Substitutions in an antibody Fv against a Bacillaceae rRNA methyltransferase

The surface this Fv covers on its target, an rRNA methyltransferase from Bacillaceae, is largely helical. It takes in the last helix of the sequence shown, the short tail after it, and neighbouring helices and loops, with charged side chains scattered among aromatic ones. All structures here are computed, and each substitution's effect is inferred from a prediction of the interface, with nothing measured.

Target: MPYESKIRPHNADRVTKNTTISRDLLNQIKEIANHMQVPFNQLLAEGIDYVLDTYKKPKEFKAPVRPKDRIQMGTTFSHVQYELLKDRARRLHTHTNTLIEIGMEFIIDKYRNV

Starting design: VH: QVQLQESGPGLVKPSETLSLTCTVSGFSLSGGFIHWVRQAPGKGLEWLGVISFRGNPIYNTPFTSRLTISVDTSKNQFSLKLSSVTAADTAVYYCARSLNGALGHWGQGTLVTVSS VL: EIVLTQSPDFQSVTPKEKVTITCRASQSVGSFLHWYQQKPDQSPKLLIKHANQLLSGIPSRFSGSGSGTDFTLTINSLEAEDAATYYCQQTNNRPYTFGQGTKLEIK

Predicted complex (target, then binder):
Amino acid sequence: MPYESKIRPHNADRVTKNTTISRDLLNQIKEIANHMQVPFNQLLAEGIDYVLDTYKKPKEFKAPVRPKDRIQMGTTFSHVQYELLKDRARRLHTHTNTLIEIGMEFIIDKYRNV
Amino acid sequence: QVQLQESGPGLVKPSETLSLTCTVSGFSLSGGFIHWVRQAPGKGLEWLGVISFRGNPIYNTPFTSRLTISVDTSKNQFSLKLSSVTAADTAVYYCARSLNGALGHWGQGTLVTVSS
Amino acid sequence: EIVLTQSPDFQSVTPKEKVTITCRASQSVGSFLHWYQQKPDQSPKLLIKHANQLLSGIPSRFSGSGSGTDFTLTINSLEAEDAATYYCQQTNNRPYTFGQGTKLEIK
């Protein structure tokens, strides 16, 4: 093929992270993303924004029971959002994947048409 | 058809724990969410929290220290426990099923009175 | 938290008149605004979801409009059975919040 390819600038605002997430939550978010025809990462970001806006102090937070169906998930995050999430996990004495899963529960309730 | 029914004692003493059950039927457990809402006599509606059939509750943040919402999927039962109650917790308590976030199906509600 | 303010708090209405109830959100809720009817001693009943989607079985005299921060519930040609308290609710973000309610009575 002749030259049609363009080098796209790497978005320095993004980072790739591997984490573990409930299989059930991940499948439901992917299903919602497909139905709505929006990127999975957009729904994930909205869920994280919800958590960051809602849970600011340890007394406001009660960690849910850890799910037994966690699997590996590799995905990209906004660098700024992910750093805020890490700091919040530390402040709330919890883990980033727990906070991501809470965000996913919010997104599923908000968008799922049952 | 979707059905929800709240049950529990109608009278609770101050400082004790209010405990309610919501029994559900007629809809798929996968992806389902049950919300708890209360209404003090003559007052408006107050959202307490939500739980999925996965057993992951989310609470209205002022209630985080006193409220426990749980599920027993083998019995299609959702439970609400509110500790350290006062007269301000006197209300009709509803469970409801969400429909795109909106609460499309409601139980009939159960009045809980907190009195000495 | 997102505060929903309804207007009016109370209205006494003659049958067959048009009734308009407003709900104003303290910040944008997109289209995630829902309307409920509650009659005395009954559970709330969902009338309209997502600003303007009338639920099956709800009379066509009910309609909803708005997006963002300003929403309206309209009852065209009020009937006696419509005497009730009406609530708006937002589900754009948690905690989910309700307006304070609008009570409609028949003159």

Numbering runs sequentially along each chain rather than following an antibody scheme. Binder residues carry VH or VL, and unprefixed residues belong to the target.

At the start, D109 forms hydrogen bonds with VH H35, VH S98 and VL Y96, and a salt bridge with VL R94. CDR-H2 meets D24, L25 and E105, VL F32 lies against K110 and Y111, and the VH framework reaches Y55, E60 and K62.

1. VL N93F, in CDR-L3, leaves predicted affinity about the same. The asparagine only grazes Y50, D53 and F106, and the phenylalanine finds no lasting partner despite the aromatics nearby. VH N100 gains a hydrogen bond to the Y111 backbone without evident benefit, and the starting design stays.

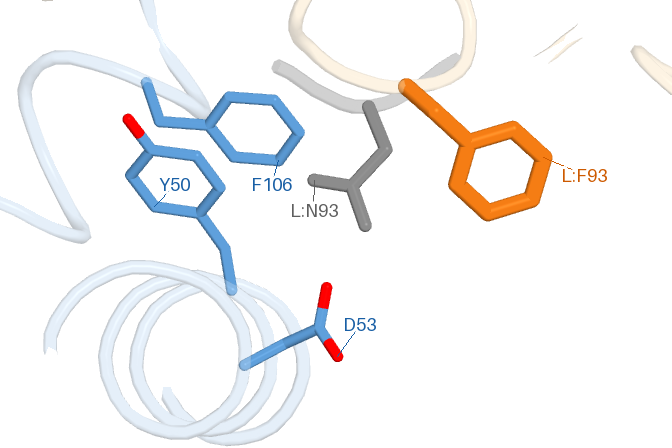
VL N93F near Y50, D53 and F106, with the old side chain gray, the new one orange and target residues blue. Throughout, dashed lines are the polar contacts of just the one model drawn; the text follows the consensus of the predictions, so the two can differ.

2. With VH F33L in CDR-H1 and VH N56L in CDR-H2, predicted affinity decreases. VH F33 rests against E105, I108 and D109, whereas leucine reaches only D109. VH L56 touches P64 and E105 but cannot make the asparagine's hydrogen bond to E105. Either loss could be responsible, and neither substitution is kept.

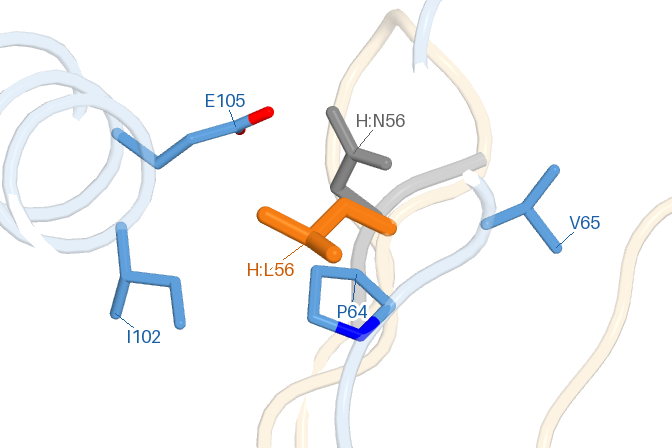
VH N56L with P64, V65, I102 and E105.

3. Pairing VH F33L with VH R54G, in CDR-H2, gives much lower predicted affinity than the starting design. The arginine lies against D24 and L25 and forms salt bridges with D24 and E105, which glycine cannot do. The mutant has no reliably modelled placement, so its contacts are unknown, and the loss belongs to the pair.

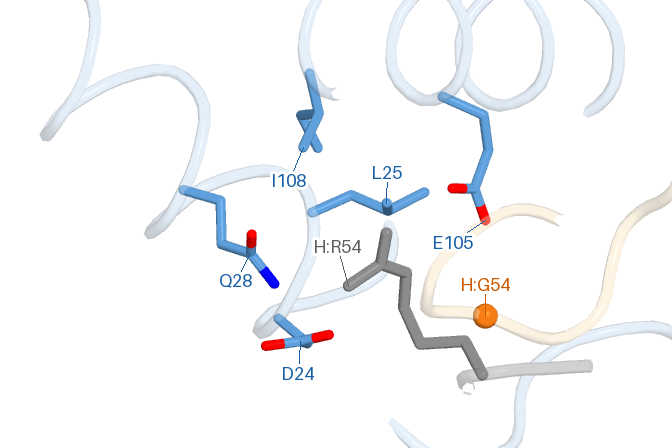
VH R54G laid onto the earlier design's pose, with D24, L25, Q28, E105 and I108.

4. Predicted affinity increases with VL T91S in CDR-L3. Both residues only brush K110, so the contacts don't explain the gain. Serine keeps the hydroxyl and drops a methyl group, which may ease the fit within the loop. This mutant becomes the best design so far.

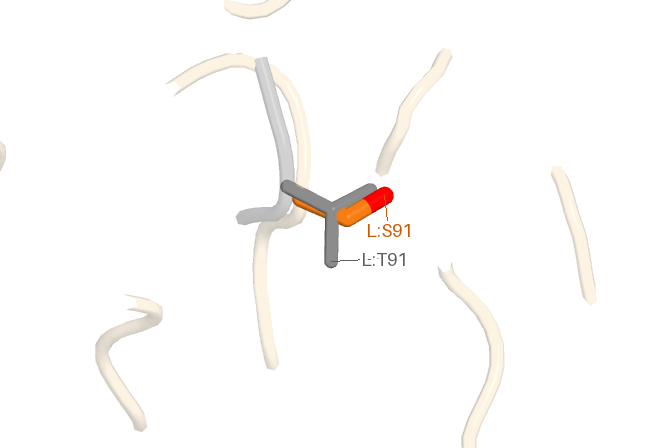
VL T91S, with no target residue close enough to be drawn.

5. Adding VH I58H, in CDR-H2, makes predicted affinity higher. The isoleucine touches I102, while the histidine sits against Y50 and T54 and hydrogen-bonds to Y50. VL R94 also gains a hydrogen bond to Y50. A ring that can both pack and hydrogen-bond plausibly suits this partly polar patch. The best design so far now carries VL T91S and VH I58H.

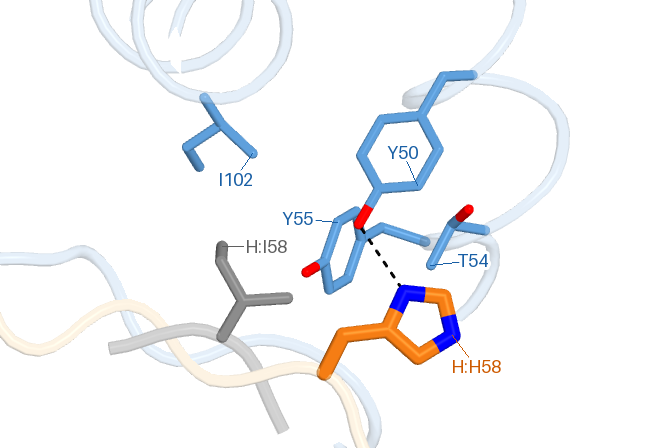
VH I58H among Y50, T54, Y55 and I102.

6. VL R94K, in CDR-L3, causes a large decrease in predicted affinity. Lysine keeps the salt bridge with D109 and the packing against Y50 and F106, but loses the hydrogen bond to Y50. Charge alone is apparently insufficient: arginine's flat, branched head may be better at serving aromatic and acidic neighbours together. The arginine stays.

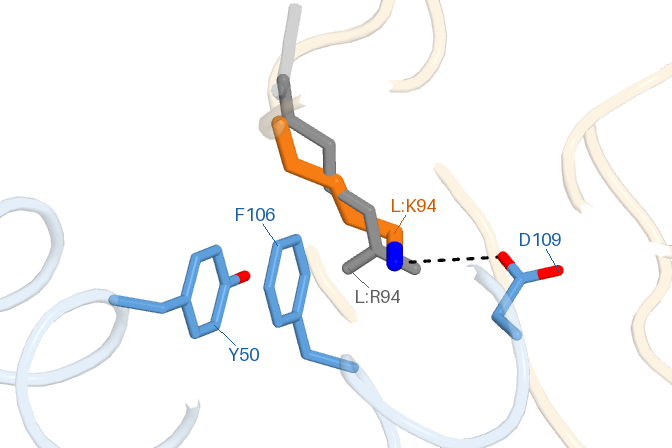
VL R94K with Y50, F106 and D109.

7. Predicted affinity is far lower with VL F32R in CDR-L1. Like the phenylalanine, the arginine lies against K110 and Y111, and it adds a hydrogen bond to the K110 backbone. It also brings a positive charge close to that lysine, and the repulsion probably outweighs the new bond. The mutant is dropped.

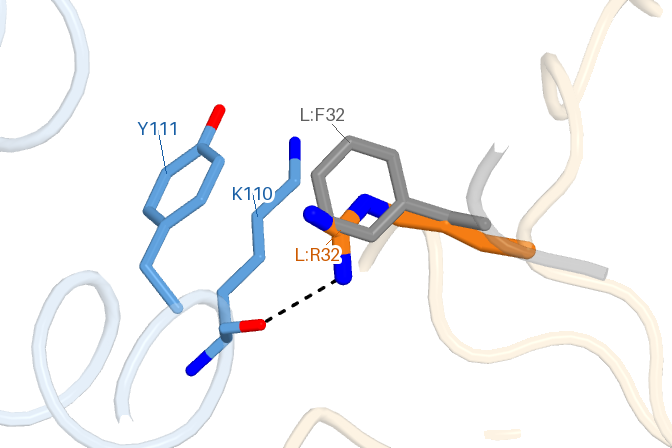
VL F32R beside K110 and Y111.

8. The mutant combining VL F32G and VL N93L has lower predicted affinity and is set aside. Glycine gives up the packing against K110 and Y111, and leucine loses the asparagine's faint contact with Y50 and F106. Elsewhere, VH F33 leaves I108 and VH H35 loses its bond to D109. The missing ring is a likely cause, though this pair cannot establish that.

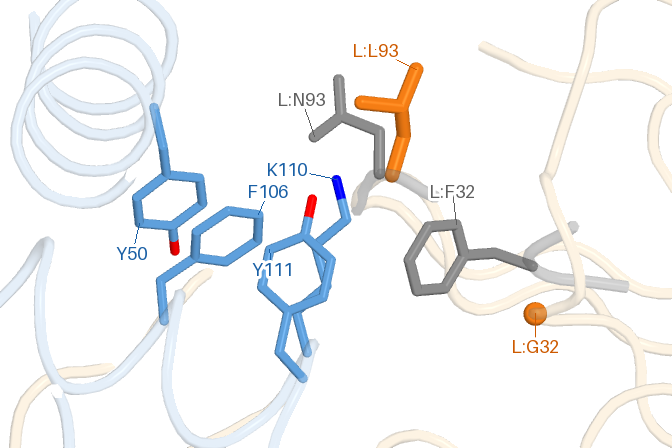
VL F32G and VL N93L with Y50, F106, K110 and Y111.

9. VH S98M, in CDR-H3, decreases predicted affinity. The serine hydroxyl hydrogen-bonds to D109, which methionine hardly contacts. The loop's contacts also shift, with the backbone bond of VH G101 moving from D109 to K110. A long nonpolar side chain seems a poor partner for this carboxylate, and serine is retained.

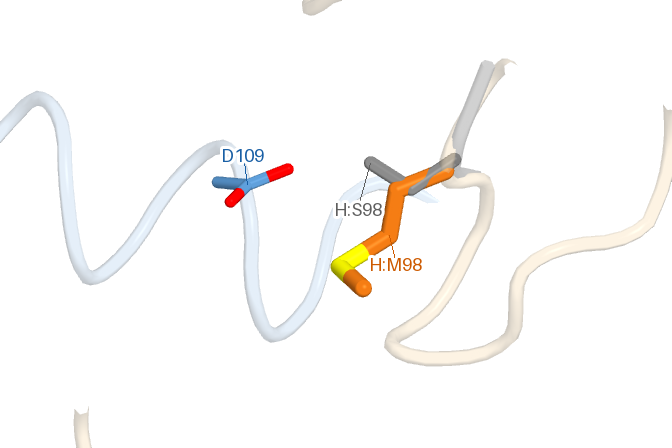
VH S98M next to D109.

10. Predicted affinity is essentially unchanged by VL Y96R in CDR-L3. A hydrogen bond to D109 becomes a salt bridge, and CDR-H3 gains bonds to the target's backbone, but VH H58 stops packing against Y50 and T54. These changes may cancel, particularly as burying a charge means stripping water from it. The tyrosine stays.

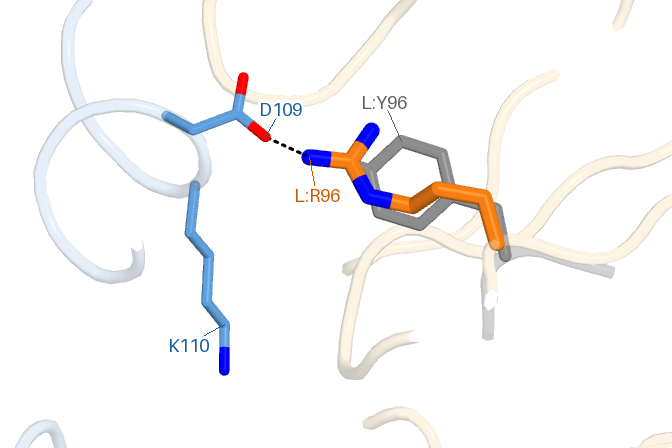
VL Y96R next to D109.

11. With VH G101W in CDR-H3, predicted affinity decreases sharply. The glycine comes close enough to D109 for a backbone-to-backbone hydrogen bond, which probably leaves no room for an indole ring. That remains an inference, because the mutant cannot be placed on the target with confidence. Glycine is kept.

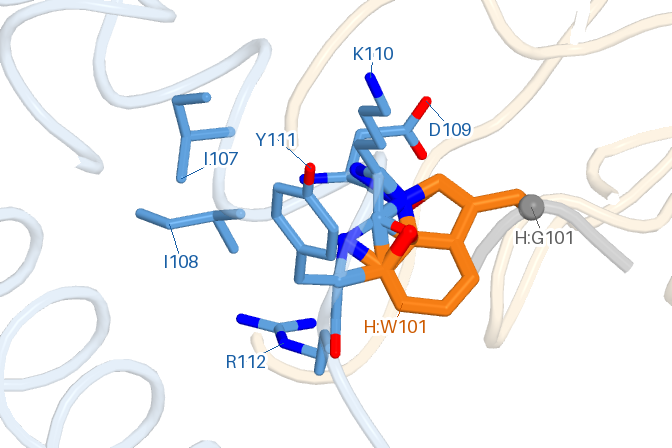
VH G101W with the target stretch from I107 to R112.

12. VL F32W together with VL N93S gives lower predicted affinity, and neither is carried forward. Tryptophan still covers K110 and Y111, and serine skims Y50 and F106 as asparagine does. VH N100 trades packing against Y111 for a bond to its backbone. Such similar contacts offer no clear explanation.

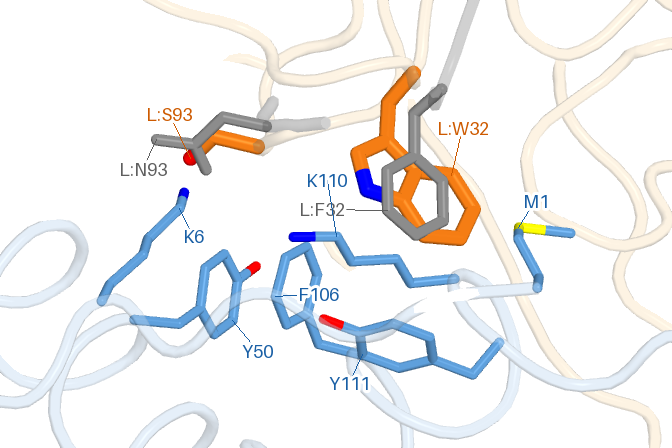
VL F32W and VL N93S with target residues including Y50, F106, K110 and Y111.

13. On its own, VL F32S decreases predicted affinity. Serine holds no consistent contact with the target, so the packing against K110 and Y111 disappears. This single substitution suggests that the phenyl ring contributes by covering the lysine's hydrocarbon stem and the adjacent tyrosine. Phenylalanine remains.

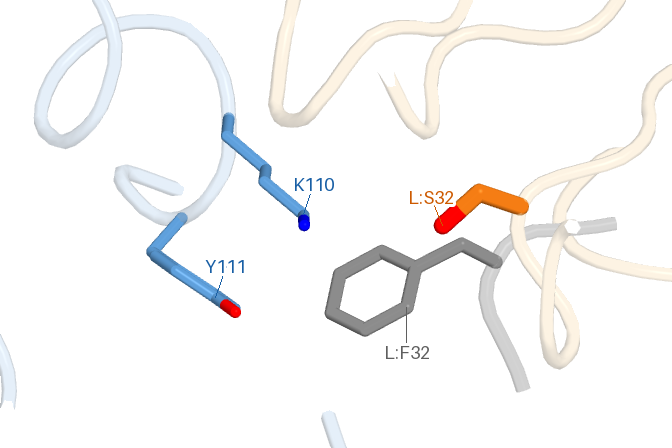
VL F32S beside K110 and Y111.

14. Predicted affinity is lower for VH N100I in CDR-H3. Isoleucine preserves the backbone bond with R112 and still touches Y111 and N113, but loses the packing against R112 and the hydrogen bond to N113. The target's tail appears to prefer a polar amide here, and the mutant is discarded.

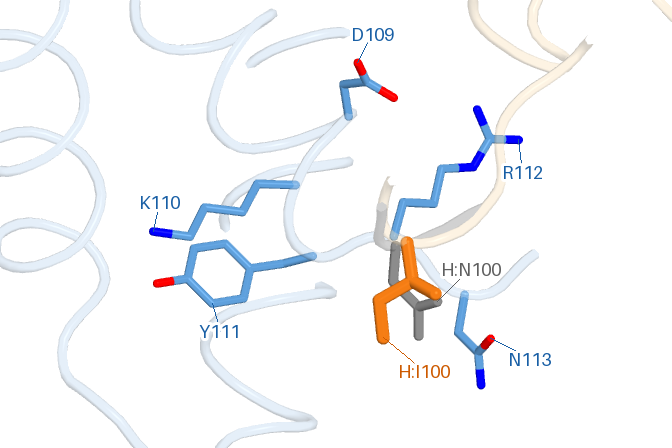
VH N100I with the target stretch from D109 to N113.

15. VH L99I in CDR-H3, combined with VL N93K, leaves predicted affinity roughly level. Isoleucine meets V114 just as leucine does, while lysine gives up only glancing contacts with Y50 and F106. Little changes at the interface, and the best design so far stands.

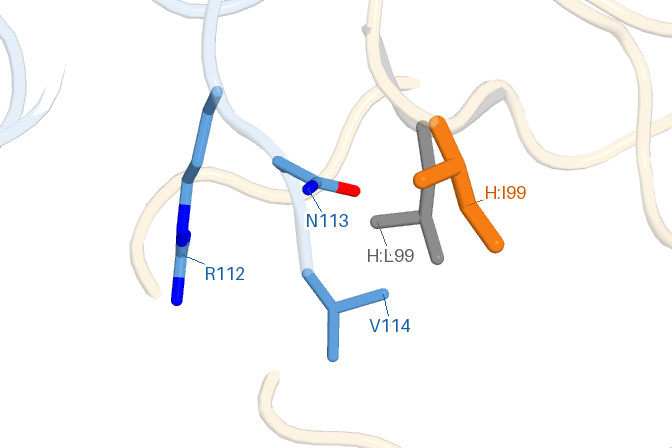
VH L99I near R112, N113 and V114.

16. When VH F53L in CDR-H2 accompanies VH S98D, predicted affinity decreases. Neither residue at VH 53 has a stable target contact here. The aspartate replaces a hydrogen bond to D109 with a nearby negative charge, and VH H35 loses its own bond to D109. Repulsion is the likelier cause, although the substitutions are not separated. Neither is kept.

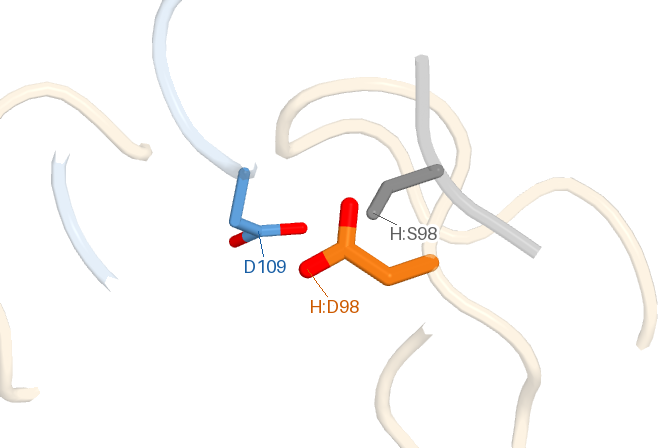
VH S98D next to D109.

17. VH F33T with VH N100Q makes predicted affinity much higher. Threonine gives up the ring's contacts with E105 and I108, but still touches D109 and now hydrogen-bonds to it. Glutamine keeps the packing along Y111, R112 and N113, bonding to the Y111 backbone in place of R112 and N113. Meanwhile VH F53 reaches Q28, VH R54 loses its salt bridge with E105, and VH H58 leaves Y50 to touch I102 and hydrogen-bond to E105. Better-matched polar contacts may explain the gain, but neither substitution can be credited alone. Both join the best design so far.

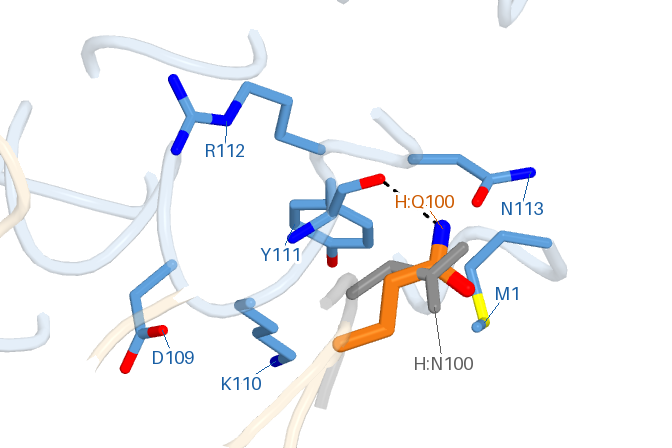
VH N100Q with M1 and the target stretch from D109 to N113.

18. Predicted affinity decreases steeply with VL S91N, so serine is retained. Either residue has only marginal contact with K110, which doesn't explain the result. Farther away, VH F53 leaves Q28, VH H58 loses its bond to E105, and VH R54 swaps a salt bridge with D69 for one with E105. Since serine also outperforms threonine, extra bulk here may disturb how the Fv sits.

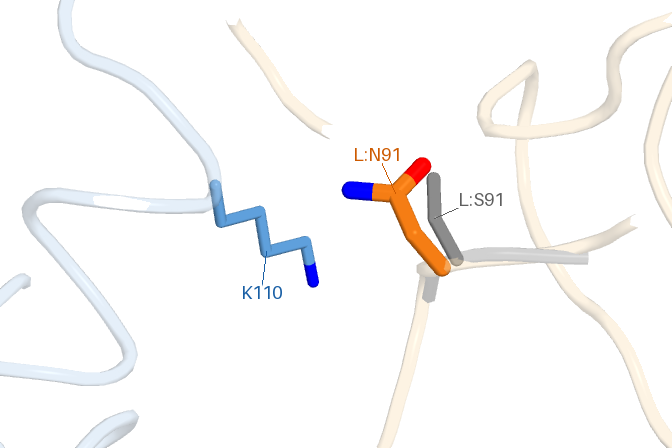
VL S91N near K110.

The best design overall is mutant 17, carrying VH F33T, VH I58H, VH N100Q and VL T91S. Its predicted affinity is far higher than the starting design's, and its interface is modelled with confidence.

Final design: VH: QVQLQESGPGLVKPSETLSLTCTVSGFSLSGGTIHWVRQAPGKGLEWLGVISFRGNPHYNTPFTSRLTISVDTSKNQFSLKLSSVTAADTAVYYCARSLQGALGHWGQGTLVTVSS VL: EIVLTQSPDFQSVTPKEKVTITCRASQSVGSFLHWYQQKPDQSPKLLIKHANQLLSGIPSRFSGSGSGTDFTLTINSLEAEDAATYYCQQSNNRPYTFGQGTKLEIK

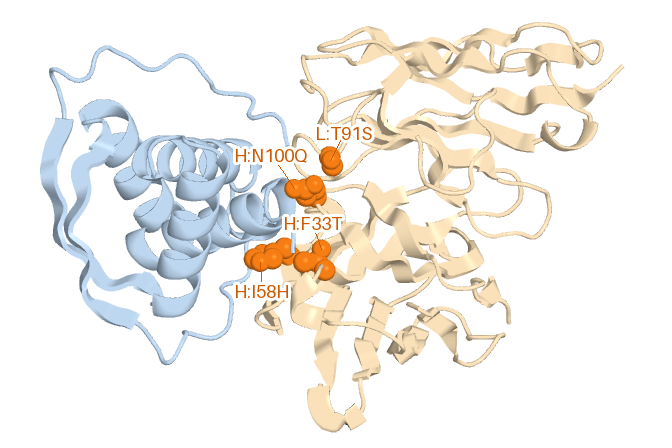
The whole final complex, with the target pale blue, the binder pale orange and the side chains that differ from the start as orange spheres.

Against this target, the predictions favor hydrogen-bond donors around D109 and E105. In the final design, VH T33 and VL Y96 bond to D109, while VH S52, VH N56 and VH H58 bond to E105. Arginine is preferred at VL 94, where it pairs with D109 and lies against Y50 and F106. VH R54 supplies salt bridges to D24 and D69, though its contribution is never isolated.

Toward the target's tail, they favor phenylalanine at VL 32 over K110 and Y111, an aliphatic residue at VH 99 against V114, and an amide at VH 100, with glutamine supported only alongside VH T33. Small residues do best at VL 91 and VH 98 (serine) and at VH 101 (glycine). VL 93 looks comparatively tolerant, although its asparagine bonds to D53 in the final model.

For higher predicted affinity, avoid a negative charge at VH 98 beside D109, a positive charge at VL 32 beside K110, bulk at the small positions, and nonpolar replacements for hydrogen-bonding side chains. Complementary charge is no guarantee either: the predictions give no reward for a new salt bridge at VL 96, and strongly disfavor lysine in place of arginine at VL 94.